Designing a minibinder against ribosomal RNA small subunit methyltransferase J

The target is ribosomal RNA small subunit methyltransferase J from Buchnera aphidicola subsp. Acyrthosiphon pisum.

Target sequence: MKIYLKFKSYNKRICKLLQLFKLEHDQNCSMGLLINHNSLELYNRDNVNQKPIKVDFTSKKNHYRCHHFRRKNEVLYRVSGIKNSYFPTVLDATAGLGNDAFIFSFLGCKVIMIERHPIVAALLKDGLQRGYQDKKIGHWLQTRLHLIVNDSLKMLEIPILQPDVIYLDPMYPFYHKKSLPKKDMQFFRQLIGHNYDSKKLLEVSRKLAKNRIIVKRPYYAKPLSEDKVNHIVTTRNHRFDIYQPF

Starting binder sequence: MEDAEEKLKRYGIDIKVLEDMEEKNPNYKDIEANGKKAFLQKVEDGYVLILPESPIFFLKKEDGKWIVEEV

The predicted pose of the binder on its target:
Amino acid sequence: MKIYLKFKSYNKRICKLLQLFKLEHDQNCSMGLLINHNSLELYNRDNVNQKPIKVDFTSKKNHYRCHHFRRKNEVLYRVSGIKNSYFPTVLDATAGLGNDAFIFSFLGCKVIMIERHPIVAALLKDGLQRGYQDKKIGHWLQTRLHLIVNDSLKMLEIPILQPDVIYLDPMYPFYHKKSLPKKDMQFFRQLIGHNYDSKKLLEVSRKLAKNRIIVKRPYYAKPLSEDKVNHIVTTRNHRFDIYQPF
Amino acid sequence: MEDAEEKLKRYGIDIKVLEDMEEKNPNYKDIEANGKKAFLQKVEDGYVLILPESPIFFLKKEDGKWIVEEV
Repeated sequence: MKIYLKFKSYNKRICKLLQLFKLEHDQNCSMGLLINHNSLELYNRDNVNQKPIKVDFTSKKNHYRCHHFRRKNEVLYRVSGIKNSYFPTVLDATAGLGNDAFIFSFLGCKVIMIERHPIVAALLKDGLQRGYQDKKIGHWLQTRLHLIVNDSLKMLEIPILQPDVIYLDPMYPFYHKKSLPKKDMQFFRQLIGHNYDSKKLLEVSRKLAKNRIIVKRPYYAKPLSEDKVNHIVTTRNHRFDIYQPF
Repeated sequence: MEDAEEKLKRYGIDIKVLEDMEEKNPNYKDIEANGKKAFLQKVEDGYVLILPESPIFFLKKEDGKWIVEEV
């Protein structure tokens, strides 16, 4: 895949990621990857004032969440089926930048992220490599949060994995006009495009998951399925439609 | 790290490109490597060379001699 490559410093670990995902330099691309000392960052060459994006499981936000956590206040805990010492296995079929997958892993779940886009997979892998080496979170993150670079429909149609929970965040397509996405989310959407048949993804997920399928929706959005949603959990900003497996 | 001059010669790049880069001090330069485009970028501790079909070299001058690391 072609993208503009910009180096602030040499970093052998990141250069290996560029080769692994076959990311080739193209001076004409409007989207760029910045090798910024020890992180891989996505930026828009057409708007230098837009902050670059990286996957950072070691961010202040994530460390704050880990230190000030109250289990009952976390919506992903409430929808996951975590009970006492039981932690379901979670497959995040629409990983994106890995934010929700990180929360499930922080809660105690073993989580597999699936991502097919080479640039997003490189950002996720860079974030995981830095997260696995982090003094505070690395010891549990490396046992709980993993990435498979593949197409989600292919993975879900082959019963190699039978997770307890499948998590879907089909923010594609983003058709809500009442709230504007953050600038970094708009830029990310422009890069990724709309690659998933969300209705099909739900259908195959319901054939595979052992316990439940969780679909994150804007609270104003129609359900993905004409089937009745088994349970709905709402927050201030989002809705979670919970389906039983077939 | 290894000797840069011999390594670059195998890719059709004259070491004088690095000497010109050092003298004129641009942030980047497009160069030819065996009839294909290669890209040279200045970085904090030396230069990054992006070759056709994705070899990436780190180049620096040490004790008057150019040395290279390949990824």

All structures here are computed models, and the binding outcomes drawn from them are predictions rather than measurements.

Against the starting design, which serves as the parent sequence, Lys7Tyr, Glu62Lys and Val71Leu together are predicted to leave a far poorer binder. Binder positions 7 and 62 make no steady target contact in either form. The terminal Val71 rests against target Tyr10, Cys15 and Lys16 and hydrogen-bonds through its backbone to target Gln19, whereas Leu71 touches only target Lys12. The salt bridge from binder Glu69 to that lysine also disappears. Disturbed terminal packing may contribute, but the substitutions cannot be judged separately.

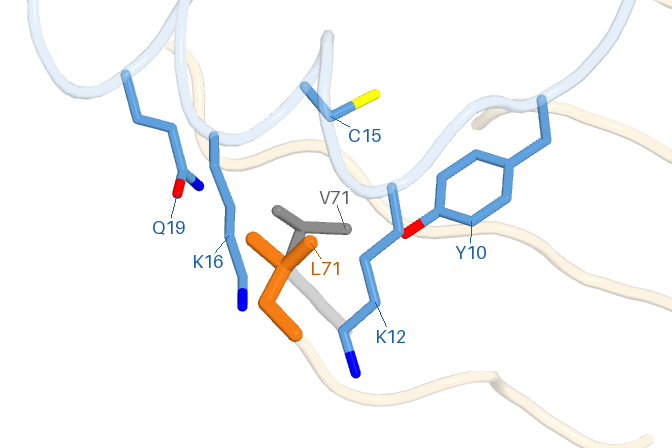
Val71Leu with target Tyr10, Lys12, Cys15, Lys16 and Gln19, showing the old side chain in gray, the new in orange and the target residues in blue. The close-ups each come from a single predicted structure, whose polar contacts are dashed; a bond that most other predictions lack is treated as absent in the text.

Introducing Phe39Tyr, Glu69Gln and Val71Phe into the binder sharply lowers its predicted affinity. Tyr39 preserves the packing against target His25 and Gln27, while Phe71 exchanges target Cys15 and Lys16 for Lys12. Neutral Gln69 cannot form the salt bridge to target Lys12 and only grazes Tyr10, so the changes near the binder's end are plausible contributors.

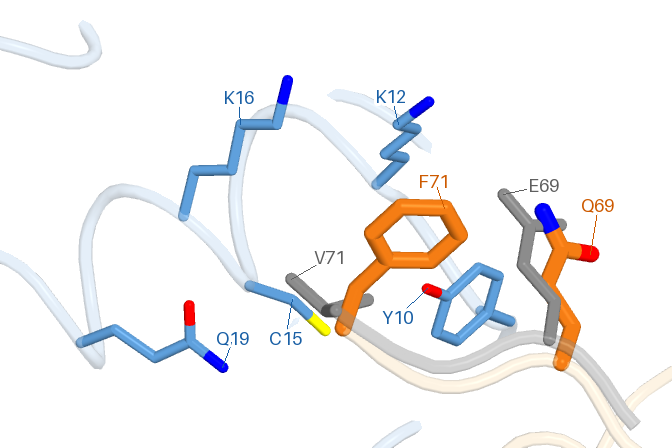
Val71Phe and Glu69Gln with target Tyr10, Lys12, Cys15, Lys16 and Gln19.

The computed consequence of Val48Leu, Trp66Phe and Val71Leu is greatly weakened binding. In the parent sequence, Val48 sits in the third strand against target Phe7 and Tyr10, while Trp66 has no steady target contact. The mutant cannot be placed reliably on the target, so its contacts offer no explanation.

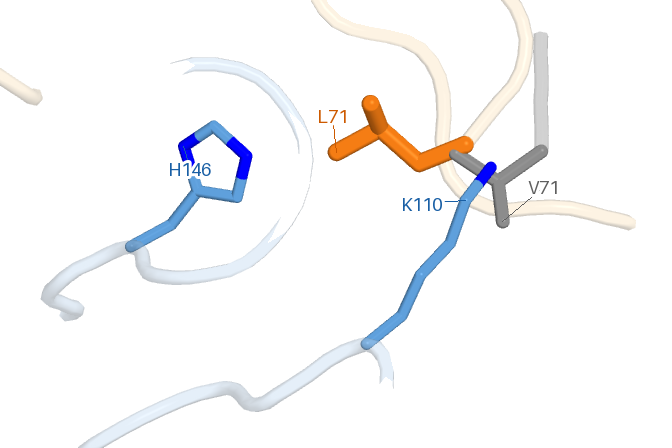
Val71Leu with target Lys110 and His146, the old binder superimposed on the new pose.

The form carrying Glu23Lys, Lys37Pro and Trp66Phe is predicted to perform on a par with the parent sequence. Binder positions 23 and 66 lack steady target contacts, and Pro37 gives up only a glancing touch with target Gln27. Binder Glu44 loses its hydrogen bonds to target Lys8 and His37, which suggests that they are dispensable here. The parent sequence is retained.

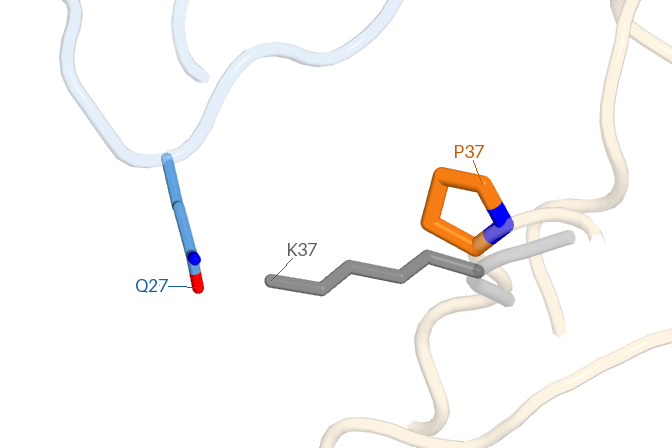
Lys37Pro with target Gln27.

Together, Glu44Gln, Glu69Asn and Val71Trp are expected to make the binder stick far less tightly. They remove negative charges beside target His37 and Lys12 and put a bulky ring system where valine meets target Tyr10 and Cys15. No dependable arrangement of the complex emerges, so the cause remains uncertain.

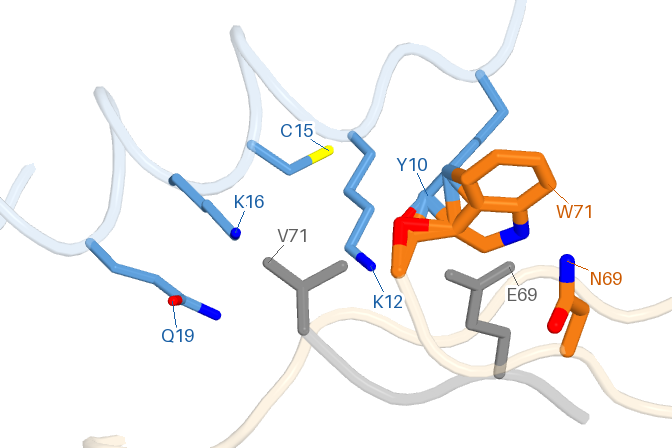
Val71Trp and Glu69Asn with target Tyr10, Lys12, Cys15, Lys16 and Gln19.

Against the parent sequence, Val48Ile alone is predicted to give a poorer binder. Isoleucine still lies against target Phe7 and Tyr10, but binder Ile56 loses target Cys15, and binder Glu69 trades packing against Tyr10 for a hydrogen bond. The space beside these aromatic rings seems sized for valine, so that even one extra carbon may shift the neighboring contacts.

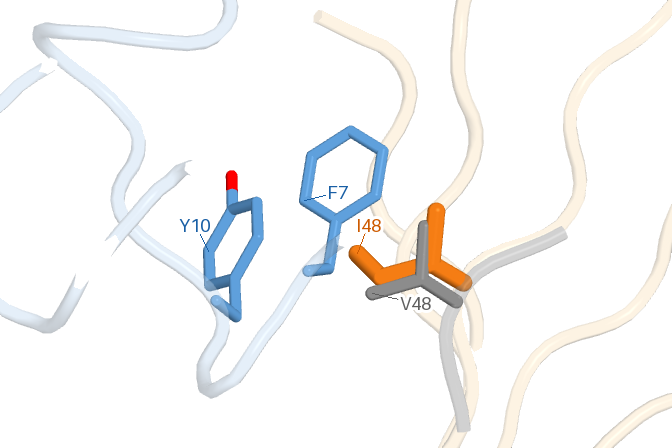
Val48Ile with target Phe7 and Tyr10.

Introducing Lys42Val, Glu44Arg and Val71Leu greatly lowers the modeled affinity. Binder Lys42 originally just brushes target Phe7, while Glu44 bonds to target Lys8 and His37. Arginine reverses the charge at that loop position, but without a trustworthy pose the loss cannot be traced to any one substitution.

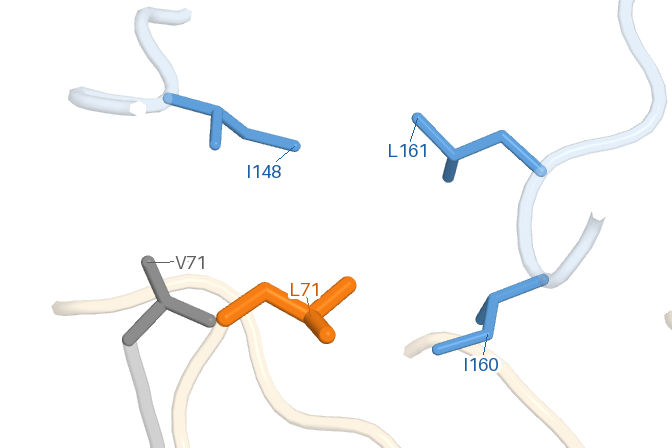
Val71Leu with target Ile148, Ile160 and Leu161, the old binder superimposed on the new pose.

The predicted consequence of Gln41Ile is weakened binding. From the binder's second strand, Gln41 hydrogen-bonds to the backbone of target Leu5 and Phe7. Isoleucine packs against Phe7 but has no polar group to make those bonds, and nearby binder Val43 and Glu44 lose contacts with target Lys8. An amide, which both donates and accepts hydrogen bonds, appears to suit this exposed strand backbone better than a hydrocarbon does.

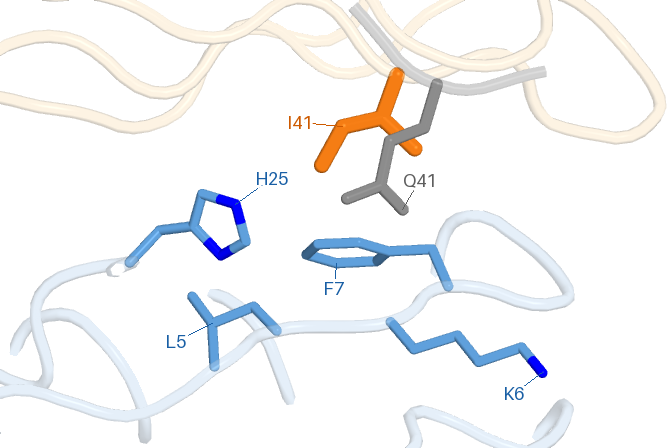
Gln41Ile with target Leu5, Lys6, Phe7 and His25.

The mutant combining Glu44Asp, Ser54His and Phe58Ile is predicted to perform far worse than the parent sequence. It shortens the acid that reaches target His37, enlarges a small residue beside target Gln19 and removes a ring that lies against target Tyr10. Its placement is too uncertain to show which change matters.

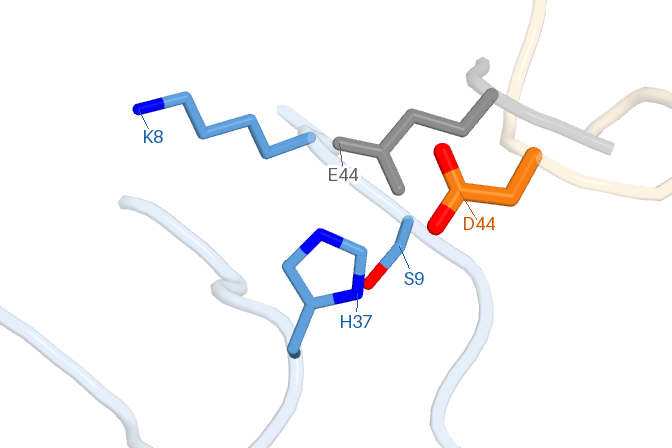
Glu44Asp with target Lys8, Ser9 and His37.

With Glu44Ser, Phe58Met and Val71Leu, the binder is expected to hold the target much less tightly. Met58 still meets target Tyr10, and Leu71 lies along target Lys12, Cys15, Lys16 and Gln19, though without the backbone bond to Gln19. Ser44 has no steady contact, and binder Val43 loses target Lys8. Loosening of this loop may contribute, although its effect is not isolated.

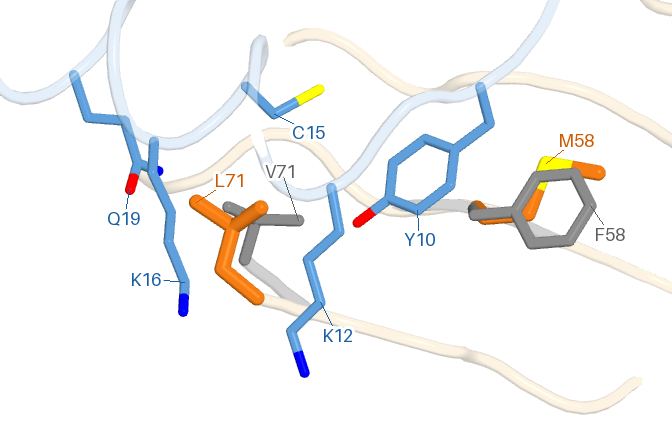
Val71Leu and Phe58Met with target Tyr10, Lys12, Cys15, Lys16 and Gln19.

Compared with the parent sequence, Phe39Leu is predicted to leave a poorer binder. The phenyl ring spans target His25 and Gln27, whereas leucine reaches only His25. Binder Ile50 also loses that histidine, and binder Glu53 comes close to the like-charged target Glu24. The cost may reflect these surrounding shifts as much as the missing ring.

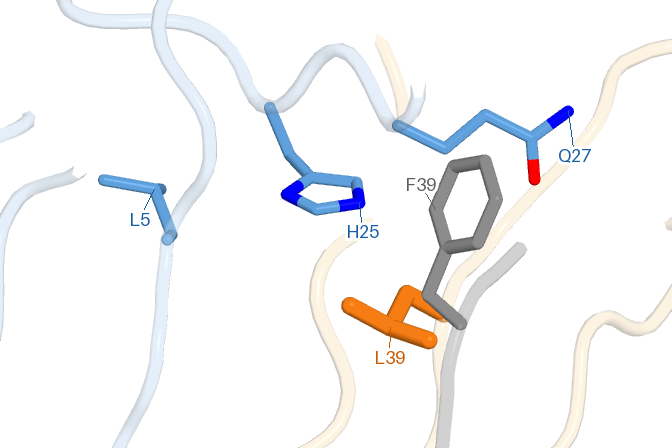
Phe39Leu with target Leu5, His25 and Gln27.

Introducing Pro55Tyr keeps the predicted affinity about the same. Either side chain only skims target Gln19. Binder Ser54 gains packing against Gln19 and a hydrogen bond to the backbone of target Leu23, perhaps offsetting losses that include the salt bridge from binder Glu69 to target Lys12. The substitution is not carried forward.

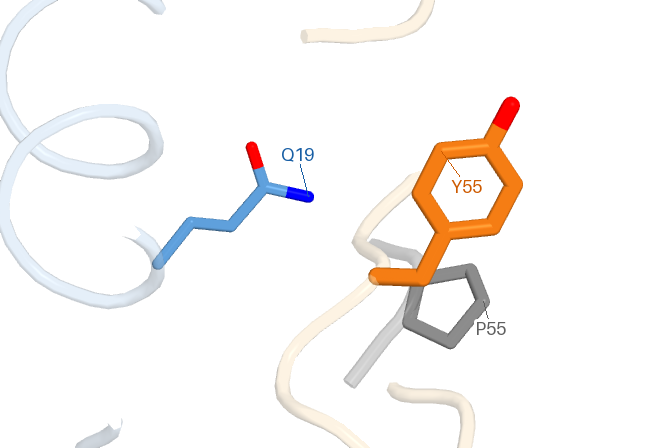
Pro55Tyr with target Gln19.

The computed consequence of Tyr28Glu is strengthened binding. Tyr28, in the binder's first strand, has no steady partner on the target, but Glu28 hydrogen-bonds to target Tyr4. A carboxylate is a good acceptor for a tyrosine hydroxyl, and the new bond probably outweighs the lost packing between binder Ile50 and target Leu5. This mutant becomes the parent sequence.

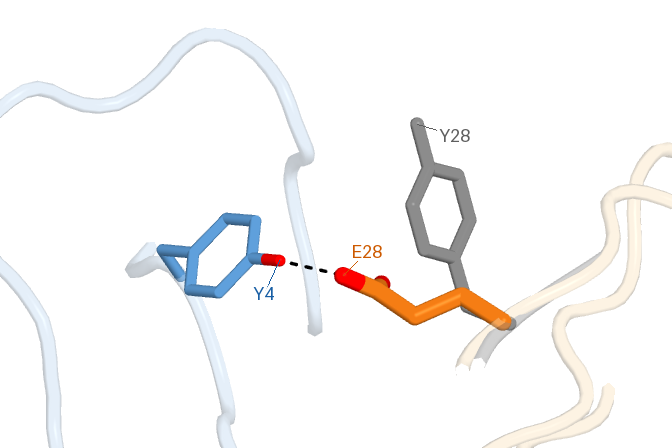
Tyr28Glu with target Tyr4.

The form with Phe39Val, Asp45Glu and Val68Ala is predicted to perform slightly better than the parent sequence. Asp45 makes no steady contact, but the longer Glu45 packs against target Ser9 and hydrogen-bonds to it and to the backbone of target Tyr10. Val39 keeps target His25 while losing Gln27, and position 68 stays out of contact. The added reach may help, though no mutant isolates it. All three substitutions enter the parent sequence.

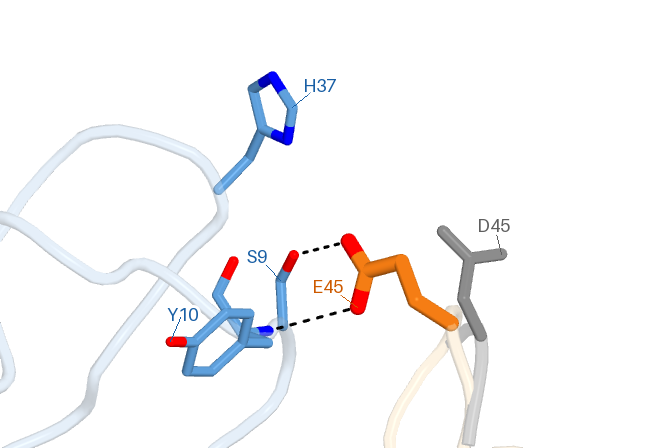
Asp45Glu with target Ser9, Tyr10 and His37.

Asp30Asn, Val39Ser and Glu44His are expected to leave the binder sticking much as before. Asn30 turns a faint contact with target Gln27 into a hydrogen bond, while Ser39 nearly loses target His25. His44 retains the bond to target Lys8, which joins backbone to backbone and so does not directly involve the side chain. Gains and losses may cancel, and the parent sequence stands.

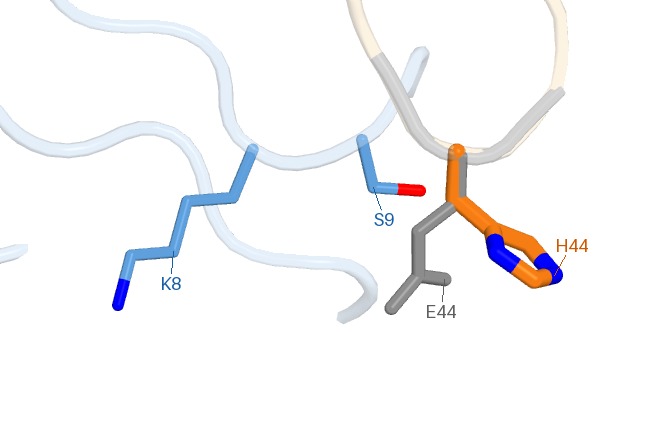
Glu44His with target Lys8 and Ser9.

Against the parent sequence, Glu45Asp, Val48Leu and Glu53Gln are predicted to yield a far poorer binder. Asp45 loses target Ser9 and Tyr10, while Gln53, like the glutamate before it, hardly meets target Glu24. Leu48 still touches target Phe7 and Tyr10, but binder Ile56 loses target Cys15, just as with Val48Ile. That recurrence suggests crowding at position 48, although the other substitutions may share the blame.

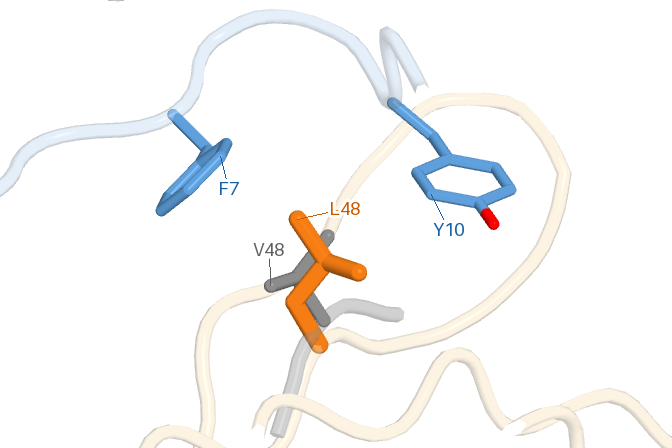
Val48Leu with target Phe7 and Tyr10.

Introducing Glu45Asp, Pro55Lys and Val71Leu leaves the predicted affinity about level. Asp45 again loses its contacts, Lys55 scarcely reaches target Gln19, and Leu71 leaves target Tyr10 to lie along the target helix from Lys12 to Gln19. New hydrogen bonds from binder Asp30 and Glu44 to target Gln27 and His37, respectively, may compensate. Thus neither Asp45 nor Leu71 is necessarily damaging, despite their presence in earlier poor mutants. The parent sequence is unchanged.

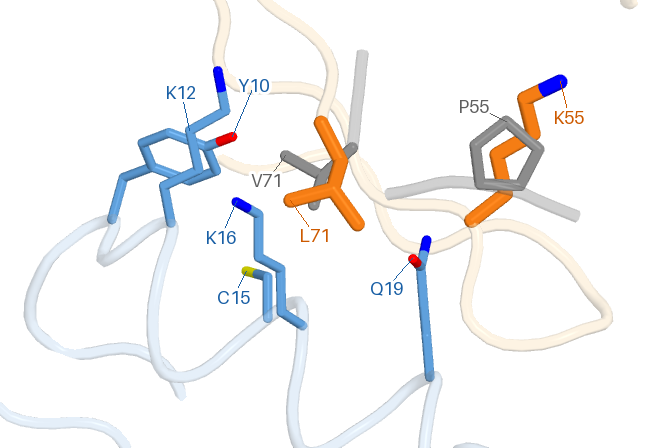
Val71Leu and Pro55Lys with target Tyr10, Lys12, Cys15, Lys16 and Gln19.

The predicted consequence of Glu53Lys, Pro55Arg and Val71Ala is stronger binding. Ala71 keeps target Tyr10 and Cys15 but gives up Lys12 and the backbone bond to Gln19. Binder Ser54 now bonds through its own backbone to target Gln19 and through its side chain to the backbone of target Leu23. Positions 53 and 55 still only graze target Glu24 and Gln19, so their direct contacts explain little, although a positive charge near Glu24 may be favorable. The three substitutions are kept together.

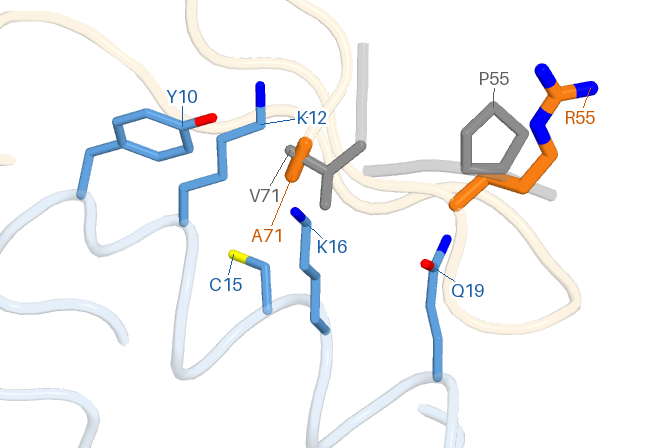
Val71Ala and Pro55Arg with target Tyr10, Lys12, Cys15, Lys16 and Gln19.

This mutant is the best design overall, with a confidently modeled interface and far better predicted binding than the start. It carries Tyr28Glu, Phe39Val, Asp45Glu, Glu53Lys, Pro55Arg, Val68Ala and Val71Ala.

Final binder sequence: MEDAEEKLKRYGIDIKVLEDMEEKNPNEKDIEANGKKAVLQKVEEGYVLILPKSRIFFLKKEDGKWIAEEA

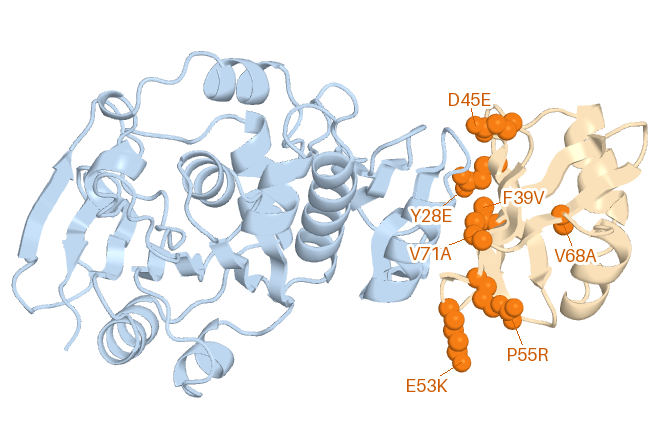
The final complex, with the target in pale blue, the binder in pale orange and side chains that differ from the start as orange spheres.

Against this target, the predictions favor a closely fitted hydrophobic center. Binder Val43, Val48, Ile50 and Ile56 gather around target Phe7, while binder Val48, Phe58 and Ala71 cover target Tyr10. Valine is preferred at position 48, where every mutant with a larger side chain fares worse. Alanine suffices at position 71, and aromatic residues there appear only in much poorer mutants. Position 39, facing target His25, depends on context: leucine alone is unfavorable, yet valine and serine are tolerated alongside other substitutions.

Around that center, the predictions favor polar side chains that reach specific partners. The clearest cases are binder Gln41, bonding to the backbone of target Leu5 and Phe7, and binder Glu28, bonding to target Tyr4. Less direct evidence supports glutamate at 45 beside target Ser9, serine at 54 beside target Gln19 and Leu23, glutamate at 69 beside target Tyr10 and Lys12, and basic residues at 53 and 55. The changes most clearly to avoid are adding bulk at position 48 and exchanging the amide at position 41 for a hydrophobic side chain.